# Designing a minibinder for the Serratia galactose operon repressor

Target, the galactose operon repressor (possibly one domain): MILHVRCLSDDRLRQLAAEQRSFVLLDRLVPGLEDRCVTFDHVYASQLATQQLIDVGHRRIACISGPAQRASSQQRLQGFLNAMQAANLQPLGCPEGVYDLESGYQCADQLLRAKALPTAIYCCNEEMAMGALLAINERHLRVPQDISLICYDSGERAPFVRPALTSVHFPITEMAQYAARLLIDPLTAPVSFEPTIIQRDSIATPGS

Starting binder: SDDENASYLLLDPPADEDDEDEDKRAGVNFILKRIDGKLVLFVKIYAPEDDKEILSQTRRVANVFRGFGVEVIFLPSN

Backbone model:
């Protein structure tokens, strides 16, 4: 039987659950349906990534964010802003990209033309981080020696570029495996996956 | 068995929780169904075709199901 389930409101999903429809929510939390949810705290993941920059001594920090209409972009940006605010720091800028190489390049180029250069950039996905790396290199600046760079998500590109990029691990494969188990056995406990940072070669102390 | 009903939302929804415009919501529905004794995963993407973030996530989820021996079929974007 083919089920036509569209992106639905929380209340519509609660109604489907009350009708005993079989579904699991991946990367979405609906209050009252936690037993059907497999989630990841994108806000806290971005907060951890930003805090790592702060902890090694960076104070002039910028964020290259994704499209403002996307919940993922807003969550990643909010985590950055939370860490900056807790440290009593103001971001040097938060230019908005669209999750691709070209927009990452243009956002980084904008930051590098500013009066005060960042010592670190948090980039909200791998593709934009690769674009940023190109913009930095074209200005004859080095990662991590002149500008530290950390990105969101890893696995396809971050370990293979040079320097290899320190990144947030978004465990979508592991989450999907868990979601498949939850569909088969509804007594499976719900889970929120904990964020981790994969350390590579793209962060240094400022001015090192 | 025909009684396995499954849907998921791989969500990157709009920040606005207004549900009156479902076309603005970005996400993916994965529909697991048994056809002729084997499992098939139907995939419906609600996002622009050039959205590399959604496409990368969708491919990784689909590959998990392929790894279980499930056939994966992408439905038209409309």
């Amino acid at each position: 039987m083919i089920l036509h389930v569209r992106c639905l409101s929380d209340d519509r999903l609660r109604q489907l659950a009350a009708e005993q429809r079989s579904f699991v929510l991946l990367d979405r939390l609906v209050p009252g349906l936690e037993d059907r949810c497999v989630t990841f705290d994108h806000v806290y993941a971005s907060q951890l990534a930003t805090q790592q920059l702060i902890d090694v001594g960076h104070r002039r920090i910028a964020c290259i964010s994704g499209p403002a209409q996307r919940a993922s972009s807003q969550q990643r940006l909010q985590g950055f802003l939370n860490a900056m605010q807790a440290a009593n720091l103001q971001p040097l800028g938060c230019p908005e990209g669209v999750y691709d190489l070209e927009s990452g390049y243009q956002c980084a180029d904008q930051l590098l033309r500013a009066k005060a250069l960042p010592t670190a950039i948090y980039c909200c996905n791998e593709e934009m981080a690769m674009g940023a790396l190109l913009a930095i290199n074209e200005r004859h600046l080095r990662v991590p020696q002149d500008i530290s760079l950390i990105c969101y998500d890893s696995g396809e590109r971050a370990p293979f570029v040079r320097p290899a990029l320190t990144s947030v691990h978004f465990p979508i494969t592991e989450m999907a495996q868990y979601a498949a188990r939850l569909l088969i056995d509804p007594l499976t406990a719900p889970v929120s996956f904990e964020p981790t940072i994969i350390q590579r070669d793209s962060i240094a102390t400022p001015g090192s | 068995s025909d009684d396995e009903n499954a849907s998921y939302l791989l969500l990157d929804p709009p920040a606005d929780e207004d549900d009156e415009d479902e076309d603005k919501r970005a996400g993916v529905n994965f529909i697991l169904k048994r056809i002729d004794g084997k499992l098939v995963l139907f995939v419906k993407i609600y996002a622009p075709e050039d959205d590399k973030e959604i496409l990368s996530q969708t491919r990784r989820v689909a590959n998990v199901f392929r790894g279980f021996g499930v056939e994966v079929i992408f439905l038209p974007s409309n």

The structures and binding effects below, however plausible, are computed rather than measured.

## Strand and helix contacts

Trial 1. Binder L11 rests against target R28, K33 contacts target M1 and I2, and R59 forms a salt bridge with target E156. Do L11→M, K33→G and R59→I improve binding?

Prediction: No, binding is expected to weaken. None of the replacements keeps a steady contact, the pose shifts, and binder P13 and R25 lose contacts too. Removing packing and a charge pair together probably explains the decline.

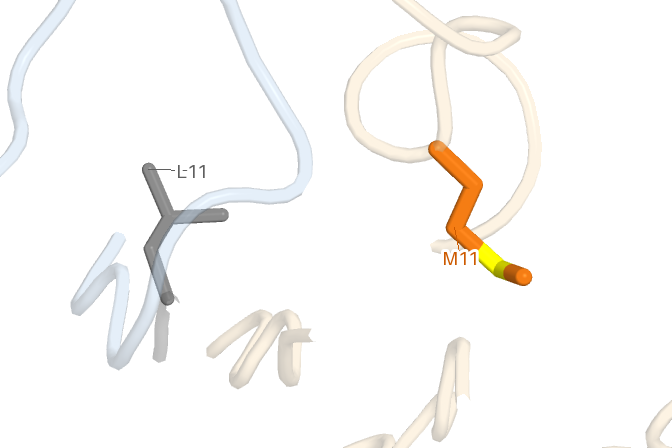
L11→M, with the old binder overlaid on the new pose, shows the old side chain in gray and the new in orange; target residues, otherwise blue, are too distant to draw. Throughout, dashed lines are the polar contacts of just the one model drawn; a bond that most other predictions lack is treated as absent in the text.

Trial 2. Binder D19 hydrogen-bonds to target S9, N29 hydrogen-bonds to the backbone of target V5, and R60 lies against target I172. How would you describe the impact of D19→V, N29→L and R60→K?

Prediction: Positive, most likely, making this the running best. Both hydrogen bonds disappear, while K60 still meets target I172. The pose shifts, sacrificing some contacts with target R70 and A71, but binder S7, L9 and L10 gain contacts with target S22, V24 and L25. Better seating of this first strand may outweigh the losses.

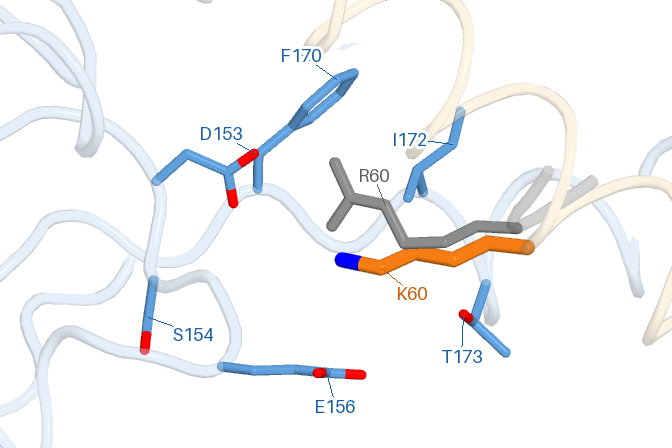
R60→K near target S154, E156, F170 and I172.

Trial 3. Binder K24 grazes target R6, while helix residues Q57 and F65 contact target F170 and A180, respectively. Are K24→Q, Q57→L and F65→M favourable or unfavourable?

Prediction: Strongly unfavourable. Q24 has no steady partner, L57 moves to target I172, and M65 stays on target A180. The helix may fit less well without its amide and aromatic ring, though the individual effects cannot be separated.

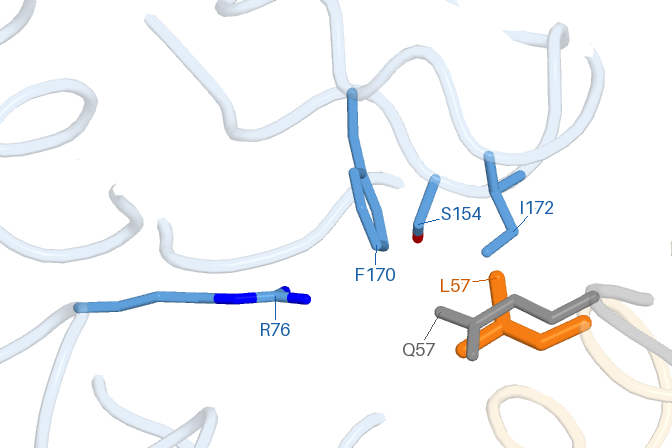
Q57→L near target R76, S154, F170 and I172.

Trial 4. Binder E22 brushes target R6 and C7, D51 pairs with target R70, and V61 sits against target I172 and A176. Do E22→A, D51→S and V61→I push affinity up or down?

Prediction: Down, with a large computed drop. S51 loses the salt bridge. I61 additionally reaches target L26, but the pose shifts and the first strand loses contacts with target S22 and V24. Both the missing charge and the extra bulk could contribute.

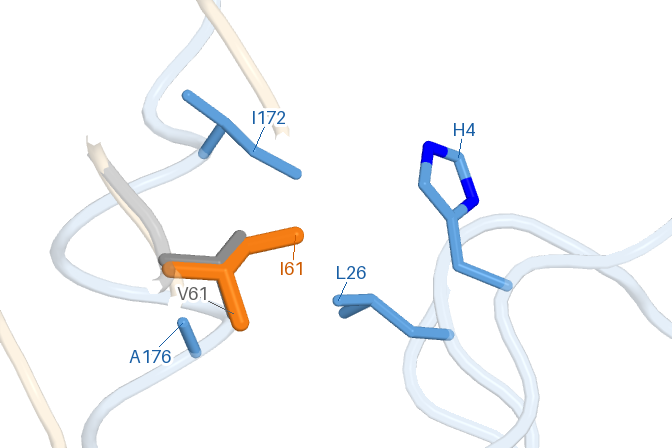
V61→I near target H4, L26, I172 and A176.

## The loop after the first strand

Trial 5. Binder A15 only skims target A71. Does A15→V improve binding?

Prediction: No, modelled binding stays about the same, so alanine remains. Valine reaches target Q69, R70 and Q74, but a hydrophobic group may gain little among such polar neighbours.

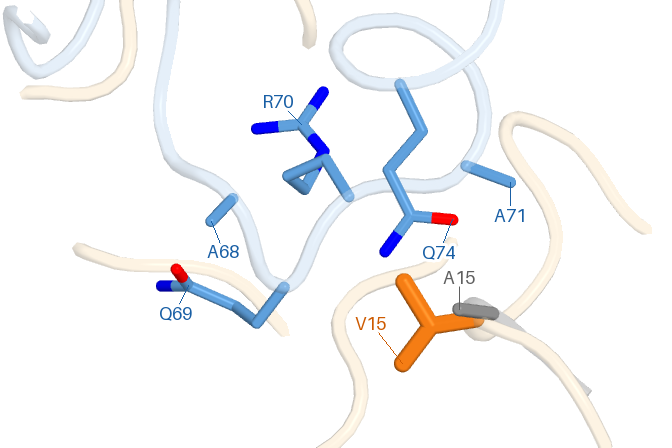
A15→V near target Q69, R70, A71 and Q74.

Trial 6. Binder P14 also makes only glancing contact with target A71. What impact would you expect from P14→S?

Prediction: Positive, most likely, and serine joins the running best. It touches target A71 just as lightly, so the contacts do not explain the gain. Removing proline's ring may let the loop relax.

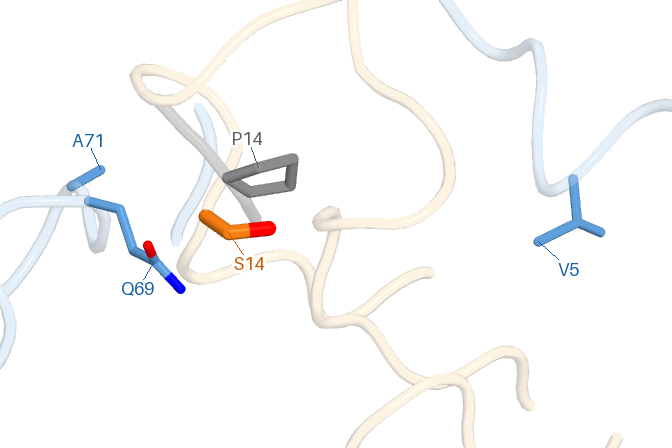
P14→S near target V5, Q69 and A71.

Trial 7. Binder P13 shares a backbone hydrogen bond with target S72; binder G27 and E49 have no steady target partners. Are P13→Q, G27→A and E49→P favourable or unfavourable?

Prediction: Favourable, and all three carry forward. Q13 hydrogen-bonds to target D27, makes a backbone bond with target A71, and nestles against target R70 and S72. These contacts plausibly help, although A27 and P49, still without partners, could stabilize the fold. The gain comes despite binder R59 losing its salt bridge.

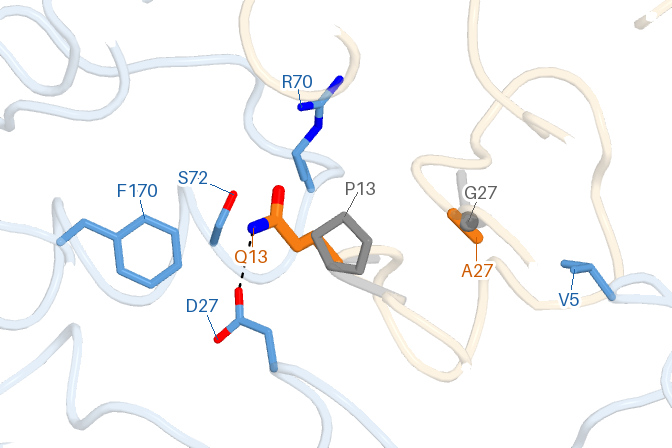
P13→Q and G27→A with target V5, D27, R70 and S72.

## The helix face and the sheet

Trial 8. Binder L10 pairs with the backbone of target V24 and L26, and Q57 contacts target F170 and I172. Binder E53 forms a salt bridge with target R76, hydrogen-bonds to target N125 and S154, and leans on target Y99. Do L10→K, E53→R and Q57→S move affinity up or down?

Prediction: Far down in the model, with no reliable pose from which to read contacts. Arginine would probably repel target R76, while lysine would put a charge beside hydrophobic target L25.

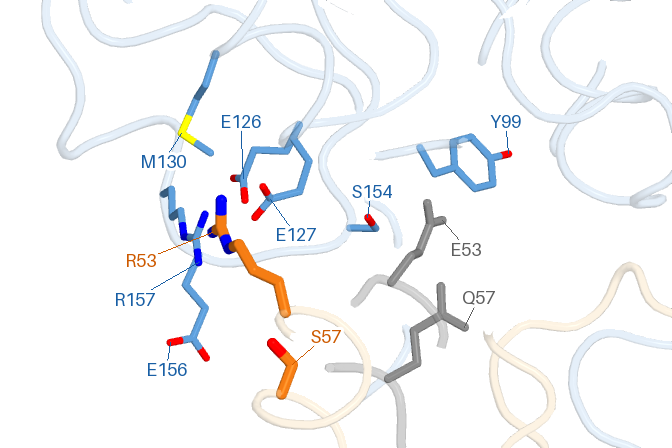
E53→R and Q57→S, overlaid on the earlier pose, near target Y99, E127, S154 and E156.

Trial 9. Binder L9 fits among target V24, L26 and A179, L11 meets target L26, and L29 meets target L3. Do L9→Y, L11→F and L29→F strengthen binding?

Prediction: No, predicted binding is much worse, and the binder cannot be placed with confidence. Three aromatic rings may be too bulky where leucines fitted.

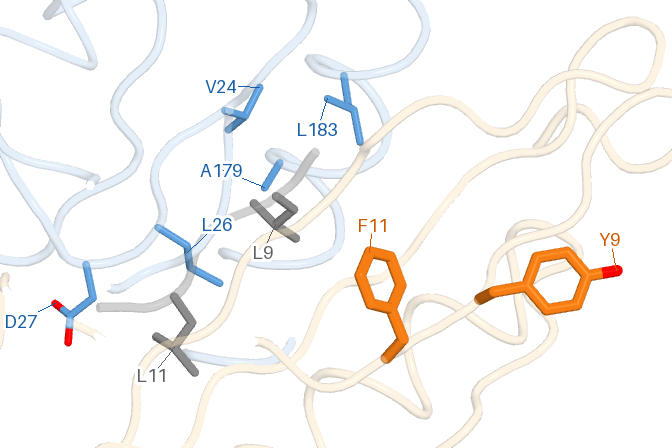
L9→Y and L11→F, overlaid on the earlier pose, near target V24, L26 and A179.

Trial 10. Binder E20 grazes target R6, E53 holds its polar network, and K60 contacts target I172 and the backbone of target S154. How would you describe the impact of E20→Y, E53→Q and K60→D?

Prediction: Negative, most likely. Y20 settles against target R6, but Q53 keeps only target Y99 and D60 only target I172. The lost salt bridge and hydrogen bonds probably outweigh the new packing.

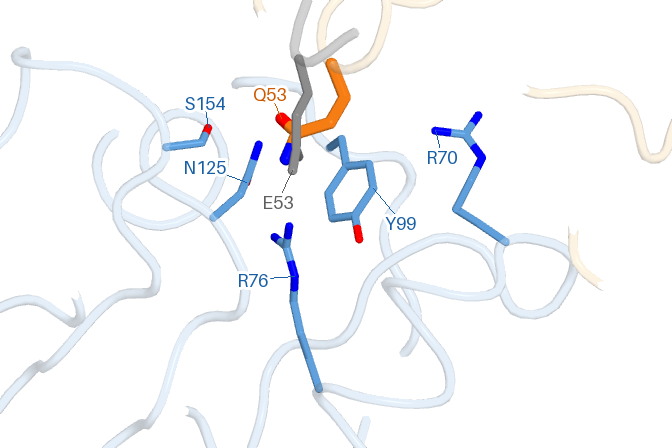
E53→Q near target R76, Y99, N125 and S154.

Trial 11. Binder A6 brushes target S22, and Y8 rests on target L3 and F23 while pairing with the target's backbone. Binder V64 contacts target T173, A176 and Q177. Are A6→P, Y8→F and V64→I favourable or unfavourable?

Prediction: Very unfavourable, and no dependable pose emerges to show why. Proline might distort the approach to the strand, tyrosine's hydroxyl might matter, or isoleucine might crowd the target helix.

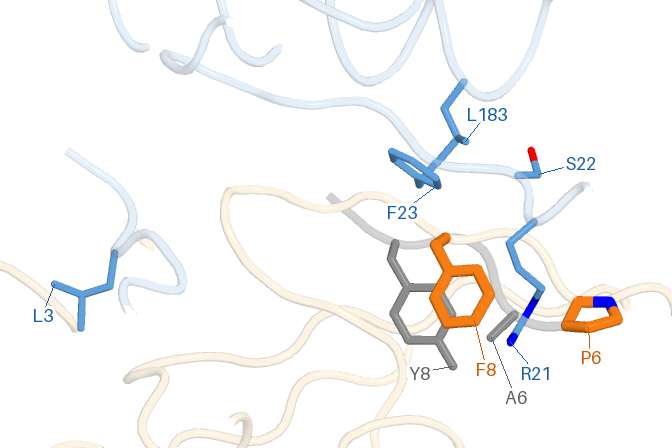
Y8→F and A6→P near target L3, S22, F23 and L183.

Trial 12. Binder L11 and L29 still contact target L26 and L3, and binder E53 still pairs with target R76. Do L11→A, L29→K and E53→D send affinity up or down?

Prediction: Down, steeply, according to the model, and the pose is uncertain. Aspartate keeps the charge but may be too short for glutamate's partners, while replacing both leucines probably costs hydrophobic packing.

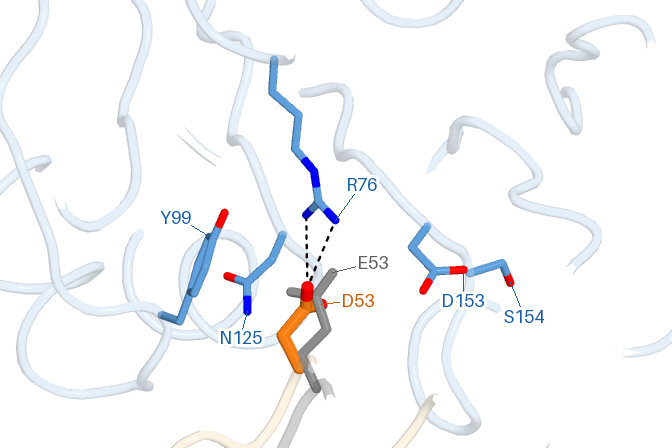
E53→D near target R76, Y99, N125 and S154.

Trial 13. Binder E22 now forms a salt bridge with target R6, Y46 contacts target V5, and V64 sits on the target helix. Do E22→Y, Y46→W and V64→Q improve binding?

Prediction: No, computed binding is far worse. The pose shifts, neither new aromatic residue holds a steady contact, and Q64 retains only target T173. The lost charge pair and looser packing are likely causes.

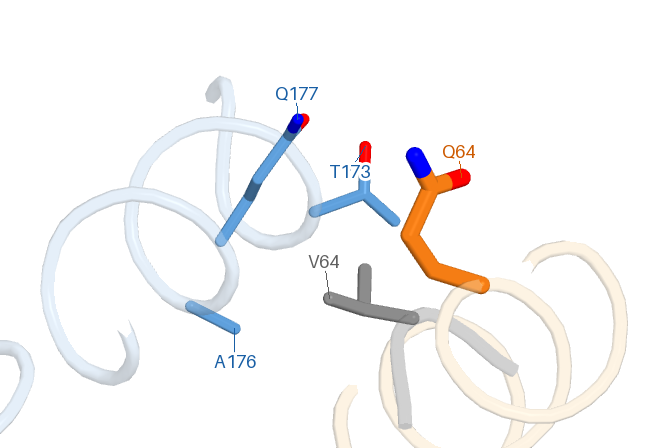
V64→Q near target T173, A176 and Q177.

## The paired strand

Trial 14. Binder L10 lies against target L25, with backbone hydrogen bonds to target V24 and L26. Is L10→W favourable or unfavourable?

Prediction: Unfavourable. Tryptophan keeps those interactions and adds target V5 and L8, so the contacts do not explain the decline. Fitting the large ring may introduce strain.

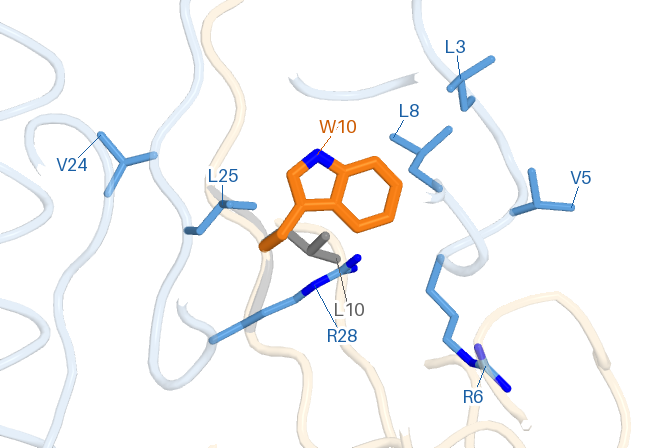
L10→W near target V5, L8, V24 and L25.

Trial 15. Binder L9 contacts target V24, L26 and A179, S14 skims target A71, and R25 hydrogen-bonds to the backbone of target V5. Do L9→F, S14→P and R25→Q push affinity up or down?

Prediction: Down, with a large expected loss. F9 only grazes target V24 and L26, P14 remains peripheral, and Q25 contacts target R6. Despite new contacts elsewhere, binder Y8, L10 and D12 lose backbone hydrogen bonds. Phenylalanine may pry the strands apart, and proline reverses an earlier helpful substitution.

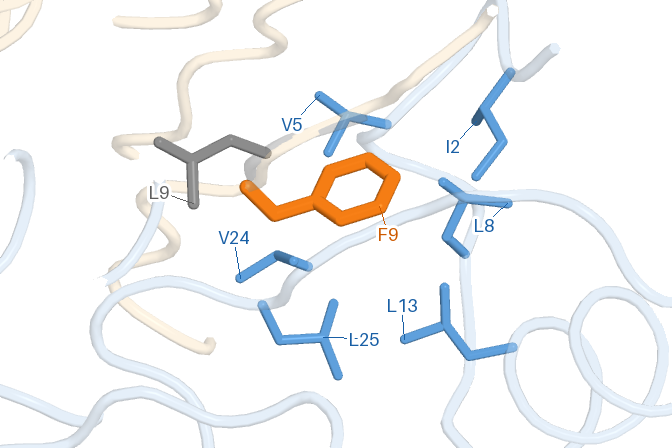
L9→F, with the old binder overlaid on the new pose, near target V5, L8, V24 and L25.

## The whole interface

The best design comes from trial 7 and carries P13→Q, P14→S, D19→V, G27→A, N29→L, E49→P and R60→K. Its interface is confidently modelled, and it is predicted to bind far better than the starting binder.

Final binder: SDDENASYLLLDQSADEDVEDEDKRAAVLFILKRIDGKLVLFVKIYAPPDDKEILSQTRKVANVFRGFGVEVIFLPSN

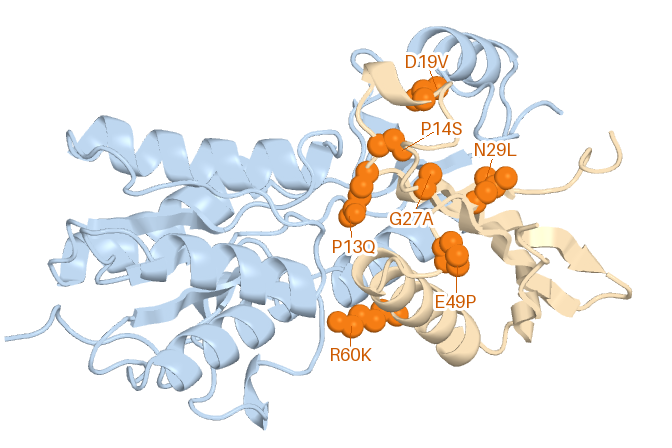
The final complex, with the target pale blue, the binder pale orange and the substituted side chains as orange spheres.

The predictions favour a binder strand, Y8 through D12, paired with the backbone of target S22, V24 and L26, with leucines at binder positions 9 to 11 and 29. In the adjoining loop they favour serine at 14 and probably glutamine at 13, which reaches target D27.

Along the binder helix, they favour glutamate at 53 facing target R76, N125 and S154, with polar Q57 and K60 nearby. Compact valines at 61 and 64 and aromatic F65 cover the target helix from I172 to A180. Acidic binder residues D12, E22 and D51 complement target R28, R6 and R70.

Most of these preferences are inferred from combined substitutions. With that caution, the predictions argue against replacing the strand leucines with aromatics, enlarging the helix valines, or changing the charge or length of binder E53. Extra contacts alone do not ensure better predicted binding.